Scientist: The target is a bacterial acetyltransferase: MSAGRKILTFVAGATAVGGFLVDWNRTHLFNPDWPPHARFHDAQTISIGALLGTAGLIALRQGERGTAPGALLPAFFWASMGTAFAFPGAEGLQSEFPDRVPRLGGVWIDERFAAAGMLGLGVLGYTLERRQG

The starting design is a 68-residue minibinder: DLVDDNYDLAFDVVFDAVSRPGGPLAYIPFVFDLIEIVDDDVDDDEFSAKFLEAVERYYELRDRLAAQ

This is the structural model for those sequences.
Amino acid sequence: MSAGRKILTFVAGATAVGGFLVDWNRTHLFNPDWPPHARFHDAQTISIGALLGTAGLIALRQGERGTAPGALLPAFFWASMGTAFAFPGAEGLQSEFPDRVPRLGGVWIDERFAAAGMLGLGVLGYTLERRQG
Amino acid sequence: DLVDDNYDLAFDVVFDAVSRPGGPLAYIPFVFDLIEIVDDDVDDDEFSAKFLEAVERYYELRDRLAAQ
């Protein structure tokens, strides 16, 4: 397994389980302050992460021809997380749970950094795999 | 053919995991099993066999967790 494929496999797997690990709790899906329709949209977020991440893992099984979809499918999840901040009123987890979010130099290390990090890993993994191919 | 079957089975697991008691917790080990099988880079026949085993382990674990 090349380093590029290991990175892409990690990103796809993290995408697949991430919503269950981060949102299947009282800060998100089971938050008593959320109205039912907000809860529905978080359930949708969990579901699309699982679909995109699992499909990415299957695509990566297909060798060289699966590298692009294996990188791209998980990237849709993290890109959408990043672009959510462009919508009016959307704020990171620190808006409700500041105790759960690291703060460095006055900057909240929130979901935009997870999105950037995972997209960066996806680009790195894809680039390495294409160079080694 | 084999690729289509793998996607169908994997999506069935995802839909089951979000809709059934025990599904979310059983799904996490399933993803780890899938990561390992992808990393092993085995041939198509061995992949299909190991993938089916991982799917079976998911449903068995889901049932066990639902009974708690």

How does it sit?

Colleague: The structures are model-generated, and every binding effect is predicted from them rather than measured. Binder helix 1 lays Tyr7, Ala10, Phe11 and Val14 along the target helix bearing Leu51, Ala55 and Ile58. Helix 2 sets Tyr27, Val31 and Ile35 against the target's Thr9 to Phe20 stretch, and helix 3 meets target Ile58 and Arg61.

Scientist: I'm thinking about Phe11→Tyr for the binder. Worth it?

Colleague: Probably not; binding is predicted to fall sharply. Phe11 rests on target Leu51 and Ala55, and with tyrosine no reliable pose emerges. That nonpolar patch may leave the added hydroxyl without a partner.

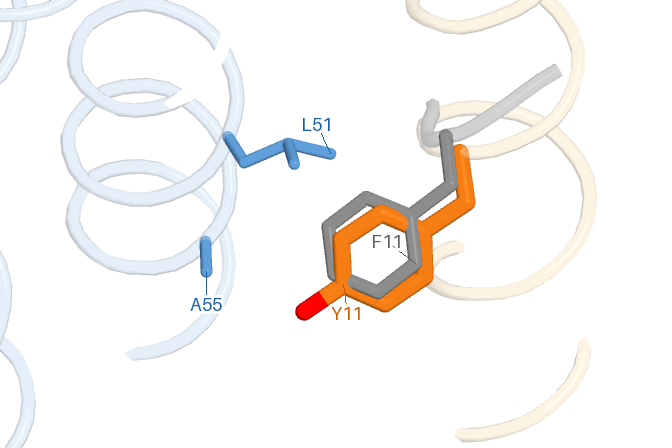
Phe11→Tyr beside target Leu51 and Ala55, with the old side chain gray, the new one orange and target residues blue. Dashes in these pictures mark polar contacts in a single prediction; some don't hold up in repeat predictions, and the text doesn't count them.

Scientist: Might Phe51→Glu be expected to bind more poorly?

Colleague: Yes, much poorer binding is expected. Phe51, in helix 3, covers target Ile58, and the variant cannot be placed confidently. A carboxylate is probably a poor cover for a hydrophobic side chain.

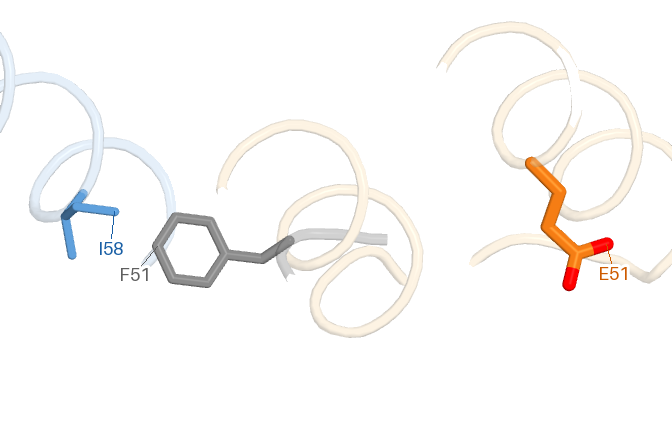
Phe51→Glu near target Ile58, laid onto the starting design's pose.

Scientist: Is Val38→Glu worse at binding than the starting design?

Colleague: Yes, it's predicted to be far worse. Val38, in helix 2, only grazes target Met1, Arg5, Thr9, Leu57 and Leu60. The variant's pose is uncertain, but charge near those leucines may be costly.

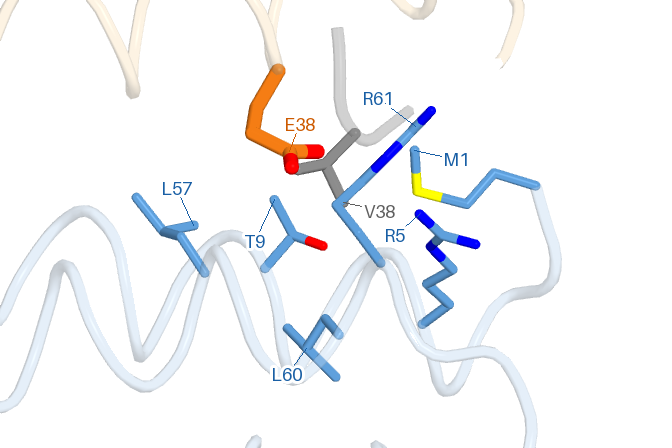
Val38→Glu among target Arg5, Thr9, Leu57 and Leu60.

Scientist: Would Tyr27→Val be preferred for engaging the target?

Colleague: No, the start is predicted to bind far better. Tyr27 lies against target Ala16, Phe20 and Ala50, hydrogen-bonding to Thr54 and the Ala50 backbone. Valine gives no dependable pose, and is probably too short to bridge the two target helices.

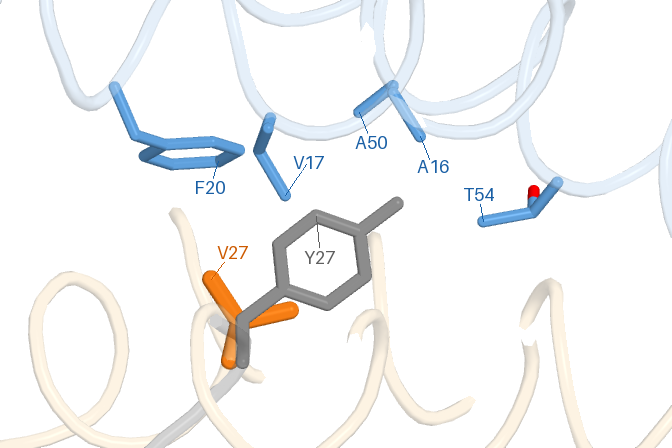
Tyr27→Val beside target Ala16, Phe20, Ala50 and Thr54.

Scientist: Is Asp44→Glu worth making?

Colleague: Probably not; a large loss is predicted, so the start remains the current lead. Asp44, in helix 3, forms a salt bridge with target Arg61. Glutamate keeps the charge yet leaves the docking unresolved, suggesting that length matters.

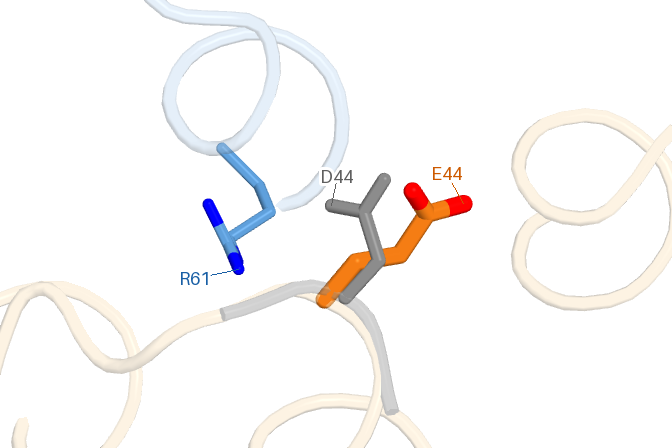
Asp44→Glu beside target Arg61.

Scientist: Might Asn6→Asp + Tyr27→Phe bind more poorly?

Colleague: No; better binding is expected, and this becomes the current lead. Position 6, in helix 1, still touches target Ile58. Phe27 gives up both hydrogen bonds but keeps target Ala16, Phe20 and Ala50, so the ring seems to matter more than the hydroxyl. Neither mutation can be credited alone.

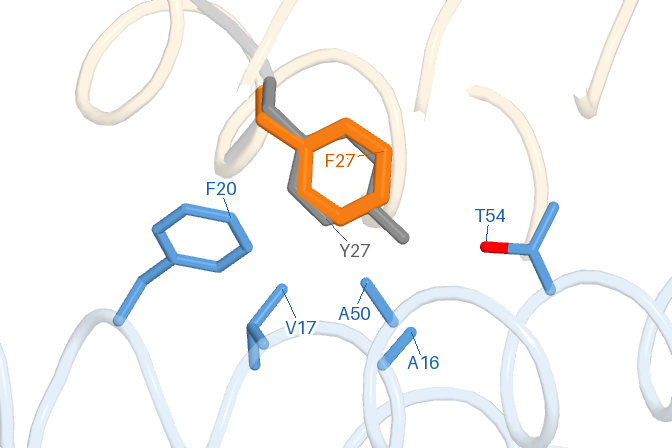
Tyr27→Phe beside target Ala16, Phe20, Ala50 and Thr54.

Scientist: Is Tyr7→His + Ile35→Thr worse than the current lead?

Colleague: Yes, far worse in the prediction, with no trustworthy pose. Tyr7 contacts target Ala55 and Ile58 and hydrogen-bonds to the Ala59 backbone, while binder Ile35 meets target Thr9, Gly13 and Leu57. Both replacements are smaller and more polar, and either could be responsible.

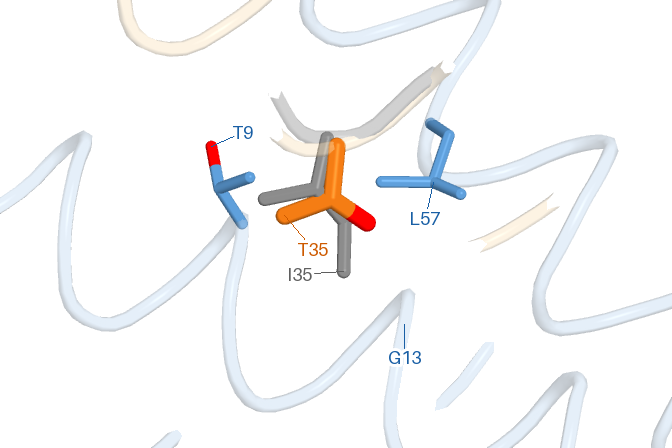
Ile35→Thr near target Thr9, Gly13 and Leu57.

Scientist: Would Asp6→Met + Val31→Ile be preferred?

Colleague: No, the current lead is predicted to bind better. Met6 keeps target Ile58 and adds Arg61; Ile31 keeps target Gly13, Ala16 and Val17 and adds Leu57. However, binder Leu34 loses target Ile58, so the extra bulk may disturb neighboring packing.

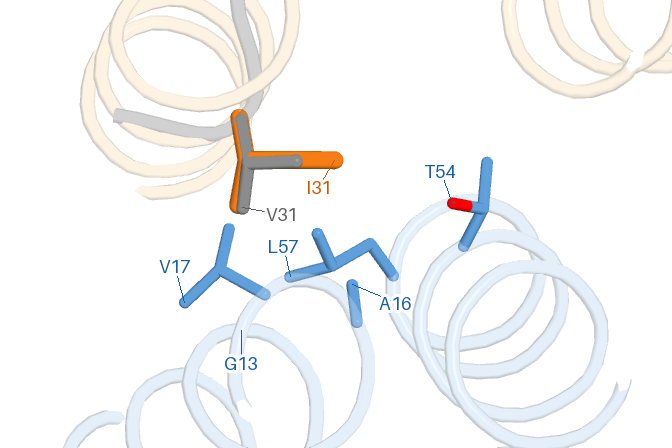
Val31→Ile against target Gly13, Ala16, Val17 and Leu57.

Scientist: What about Asp6→His + Ala10→Leu? Worth it?

Colleague: Probably not; predicted binding drops steeply. Both original residues touch target Ile58, and the variant has no clear placement. Leucine may overfill the space alanine occupies, though this step doesn't separate the mutations.

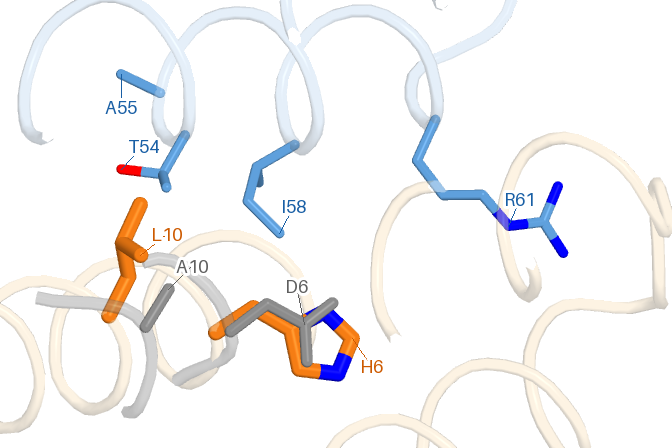
Asp6→His + Ala10→Leu near target Thr54, Ala55, Ile58 and Arg61.

Scientist: Might Asp6→Tyr + Tyr7→Ser weaken binding?

Colleague: Yes, poorer binding is expected. Tyr6 makes no lasting contact, and Ser7 merely brushes target Ile58, losing Ala55 and the Ala59 hydrogen bond. Binder Val18 gains target Ser47, but binder Leu34 loses Ile58. Uncovering that isoleucine is a plausible cost.

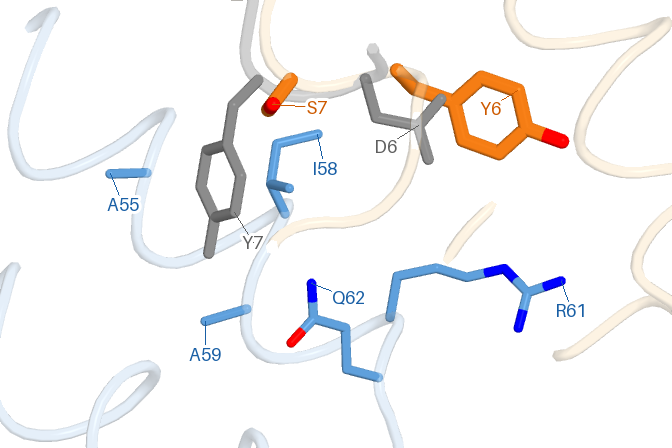
Asp6→Tyr + Tyr7→Ser near target Ala55, Ile58 and Ala59.

Scientist: Is Arg20→Glu + Val38→Leu worse at binding?

Colleague: No, it's predicted to be better, and both mutations carry forward. Binder loop position 20 has no stable target contact either way. In the preceding lead, Val38 touches target Thr9 and Leu60; leucine also reaches Leu57 and Arg61. Binder Ser48 gains a hydrogen bond to that arginine, while binder Ile35 loses target Gly13 and Leu57. Leucine's reach may explain the gain, but the charge reversal could contribute.

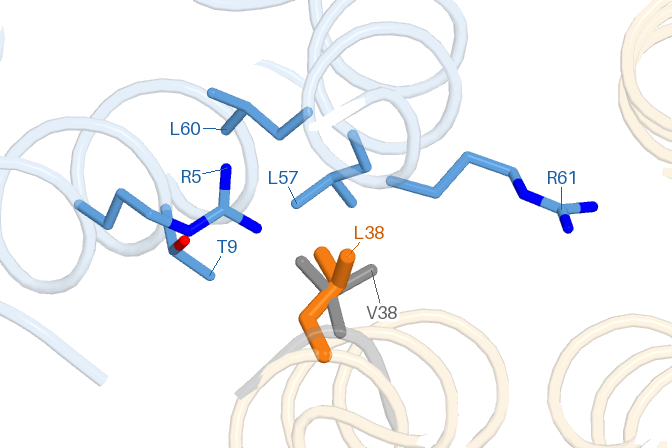
Val38→Leu among target Thr9, Leu57, Leu60 and Arg61.

Scientist: Would Leu38→Asp be preferred over this lead?

Colleague: No, the lead's predicted binding is far better. Asp38 trades leucine's contacts for target Met1 and a salt bridge with Arg5. Binder Asp6 loses the salt bridge it now has with target Arg61, and binder Ser48 and Ala10 lose contacts too. The new charge pair and added backbone hydrogen bonds to Arg61 apparently cannot compensate.

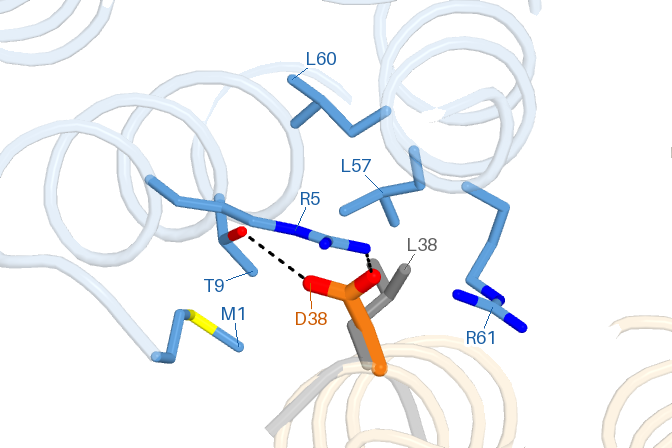
Leu38→Asp among target Met1, Arg5, Leu57 and Arg61.

Scientist: Is Ala10→His + Phe27→Leu worthwhile?

Colleague: Probably not; a large fall in binding is predicted, without a convincing pose. Histidine may crowd target Ile58, where alanine fits, and leucine may not span the ring's contacts with target Ala16, Val17, Phe20 and Ala50.

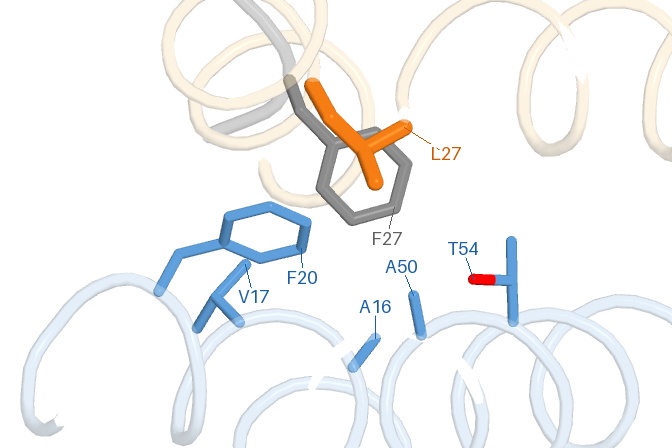
Phe27→Leu beside target Ala16, Val17, Phe20 and Ala50.

Scientist: Might Asp6→Gln + Leu38→Gln bind more poorly?

Colleague: Yes, weaker binding is expected. Gln6 keeps target Ile58 but loses the Arg61 salt bridge. Gln38 exchanges leucine's packing for a hydrogen bond to the target's Leu57 backbone. Despite gains elsewhere, binder Ala10, Val14 and Phe15 shed contacts, suggesting that helix 1 sits less snugly.

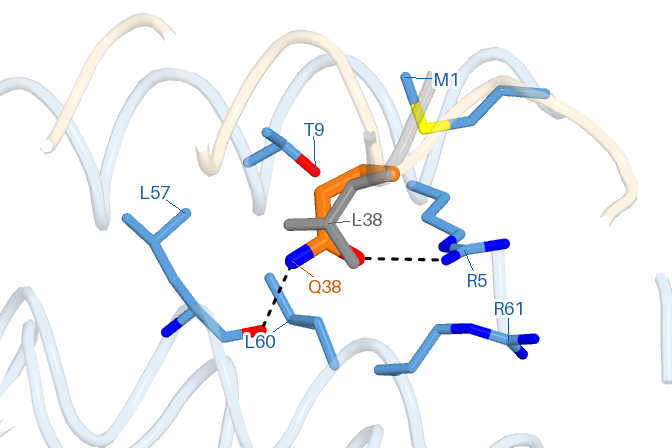
Leu38→Gln among target Thr9, Leu57, Leu60 and Arg61.

Scientist: Is Tyr7→Phe + Phe47→Glu worse than the current lead?

Colleague: Yes, it's predicted to be much worse. Phe7 keeps target Ala55 but loses Ile58 and the Ala59 hydrogen bond. In helix 3, Glu47 still lies against target Arg61 and adds a salt bridge, but binder Asp44 loses its own, so the acids may compete. Binder Asp6 and Ile28 also lose packing.

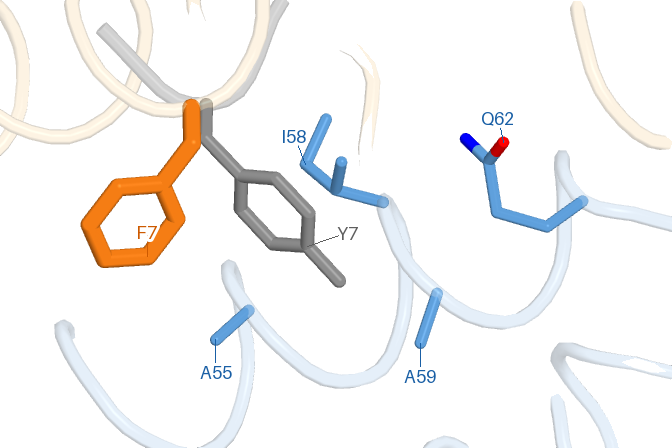
Tyr7→Phe beside target Ala55, Ile58 and Ala59.

Scientist: Would Leu34→Ile be preferred for engaging the target?

Colleague: Yes, it's predicted to bind better and becomes the current lead. This helix 2 position touches target Leu57 either way, while binder Phe47 gains target Ile58. The different branching may help helix 3 settle against the target.

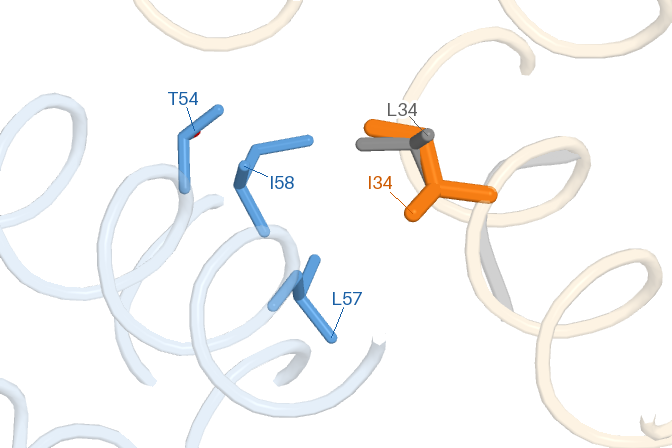
Leu34→Ile near target Thr54, Leu57 and Ile58.

Scientist: I'm considering Val31→Tyr. Worth it?

Colleague: Probably not; binding is predicted to fall heavily, and the pose becomes uncertain. Val31 sits close against target Gly13, Ala16 and Val17, where an aromatic ring probably lacks room.

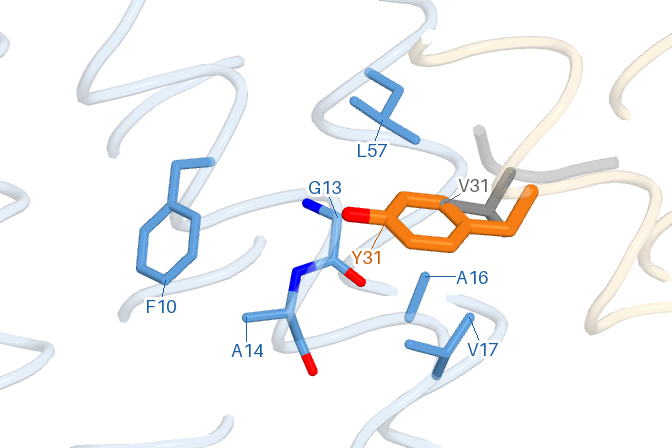
Val31→Tyr against target Gly13, Ala16 and Val17.

Scientist: Might Phe27→Leu + Phe47→Trp bind less well?

Colleague: Yes, poorer binding is expected. Leu27 retains only target Phe20, while Trp47 keeps target Ile58 and Arg61. Binder Val3 and Asp6 lose their links to Arg61, and binder Leu38 loses target Leu60. The missing ring at 27 is a plausible cause, though tryptophan may share the blame.

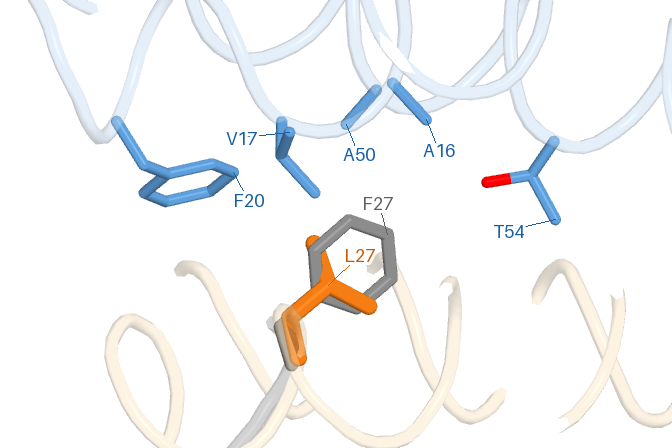
Phe27→Leu near target Ala16, Val17, Phe20 and Ala50.

Scientist: Is Val3→Asp + Val14→Phe worse at binding?

Colleague: Yes, far worse by prediction. Asp3, early in helix 1, replaces packing with a salt bridge to target Arg61 and a hydrogen bond to Gln62. Phe14 keeps target Ala50 and Leu51, trading Thr54 for Phe20 and Ser47. Binder Ala10, Phe11 and Phe15 all lose contacts, so the ring may wedge their helix away.

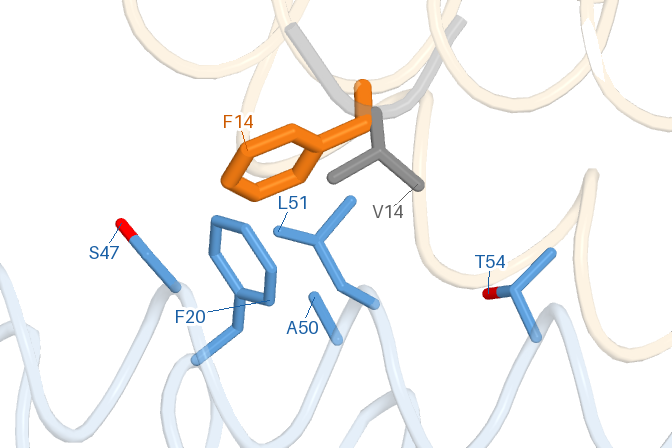
Val14→Phe among target Phe20, Ser47, Ala50, Leu51 and Thr54.

Scientist: Which design is best overall?

Colleague: The one carrying Asn6→Asp + Arg20→Glu + Tyr27→Phe + Leu34→Ile + Val38→Leu. It has a confidently modelled interface and is predicted to bind far better than the start. Its sequence is: DLVDDDYDLAFDVVFDAVSEPGGPLAFIPFVFDIIEILDDDVDDDEFSAKFLEAVERYYELRDRLAAQ

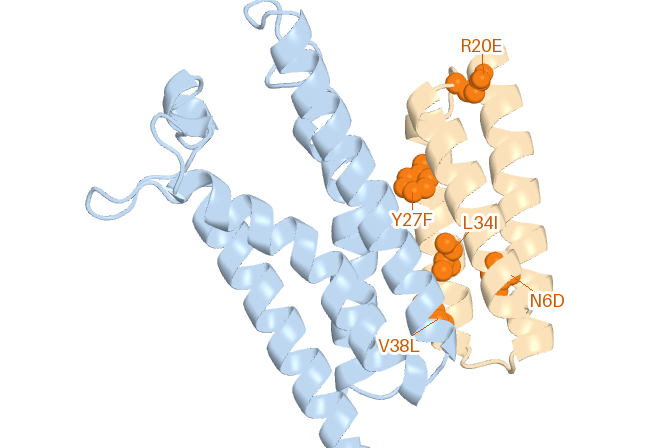
The final complex, with the target pale blue, the binder pale orange and side chains that differ from the start as orange spheres.

Scientist: So what does this target want from a binder?

Colleague: The predictions favor a closely fitted hydrophobic face. On the binder, that means phenylalanines at 11 and 51 against target Leu51 and Ile58, an aromatic ring at 27 beside target Phe20, and Ile34 and Leu38 against target Leu57. Polar contacts appear useful at the edge, where binder Tyr7 reaches the target backbone and binder Asp6, Asp44 and Ser48 hold target Arg61.

They disfavor a hydroxyl at binder position 11, acids at 38 or 51, a longer acid at 44 and a large ring at 31. Small side chains also seem preferable at 10 and 14, though that evidence, like that for 6 and 7, comes from paired mutations. Above all, they favor keeping existing packing over trading it for a new salt bridge.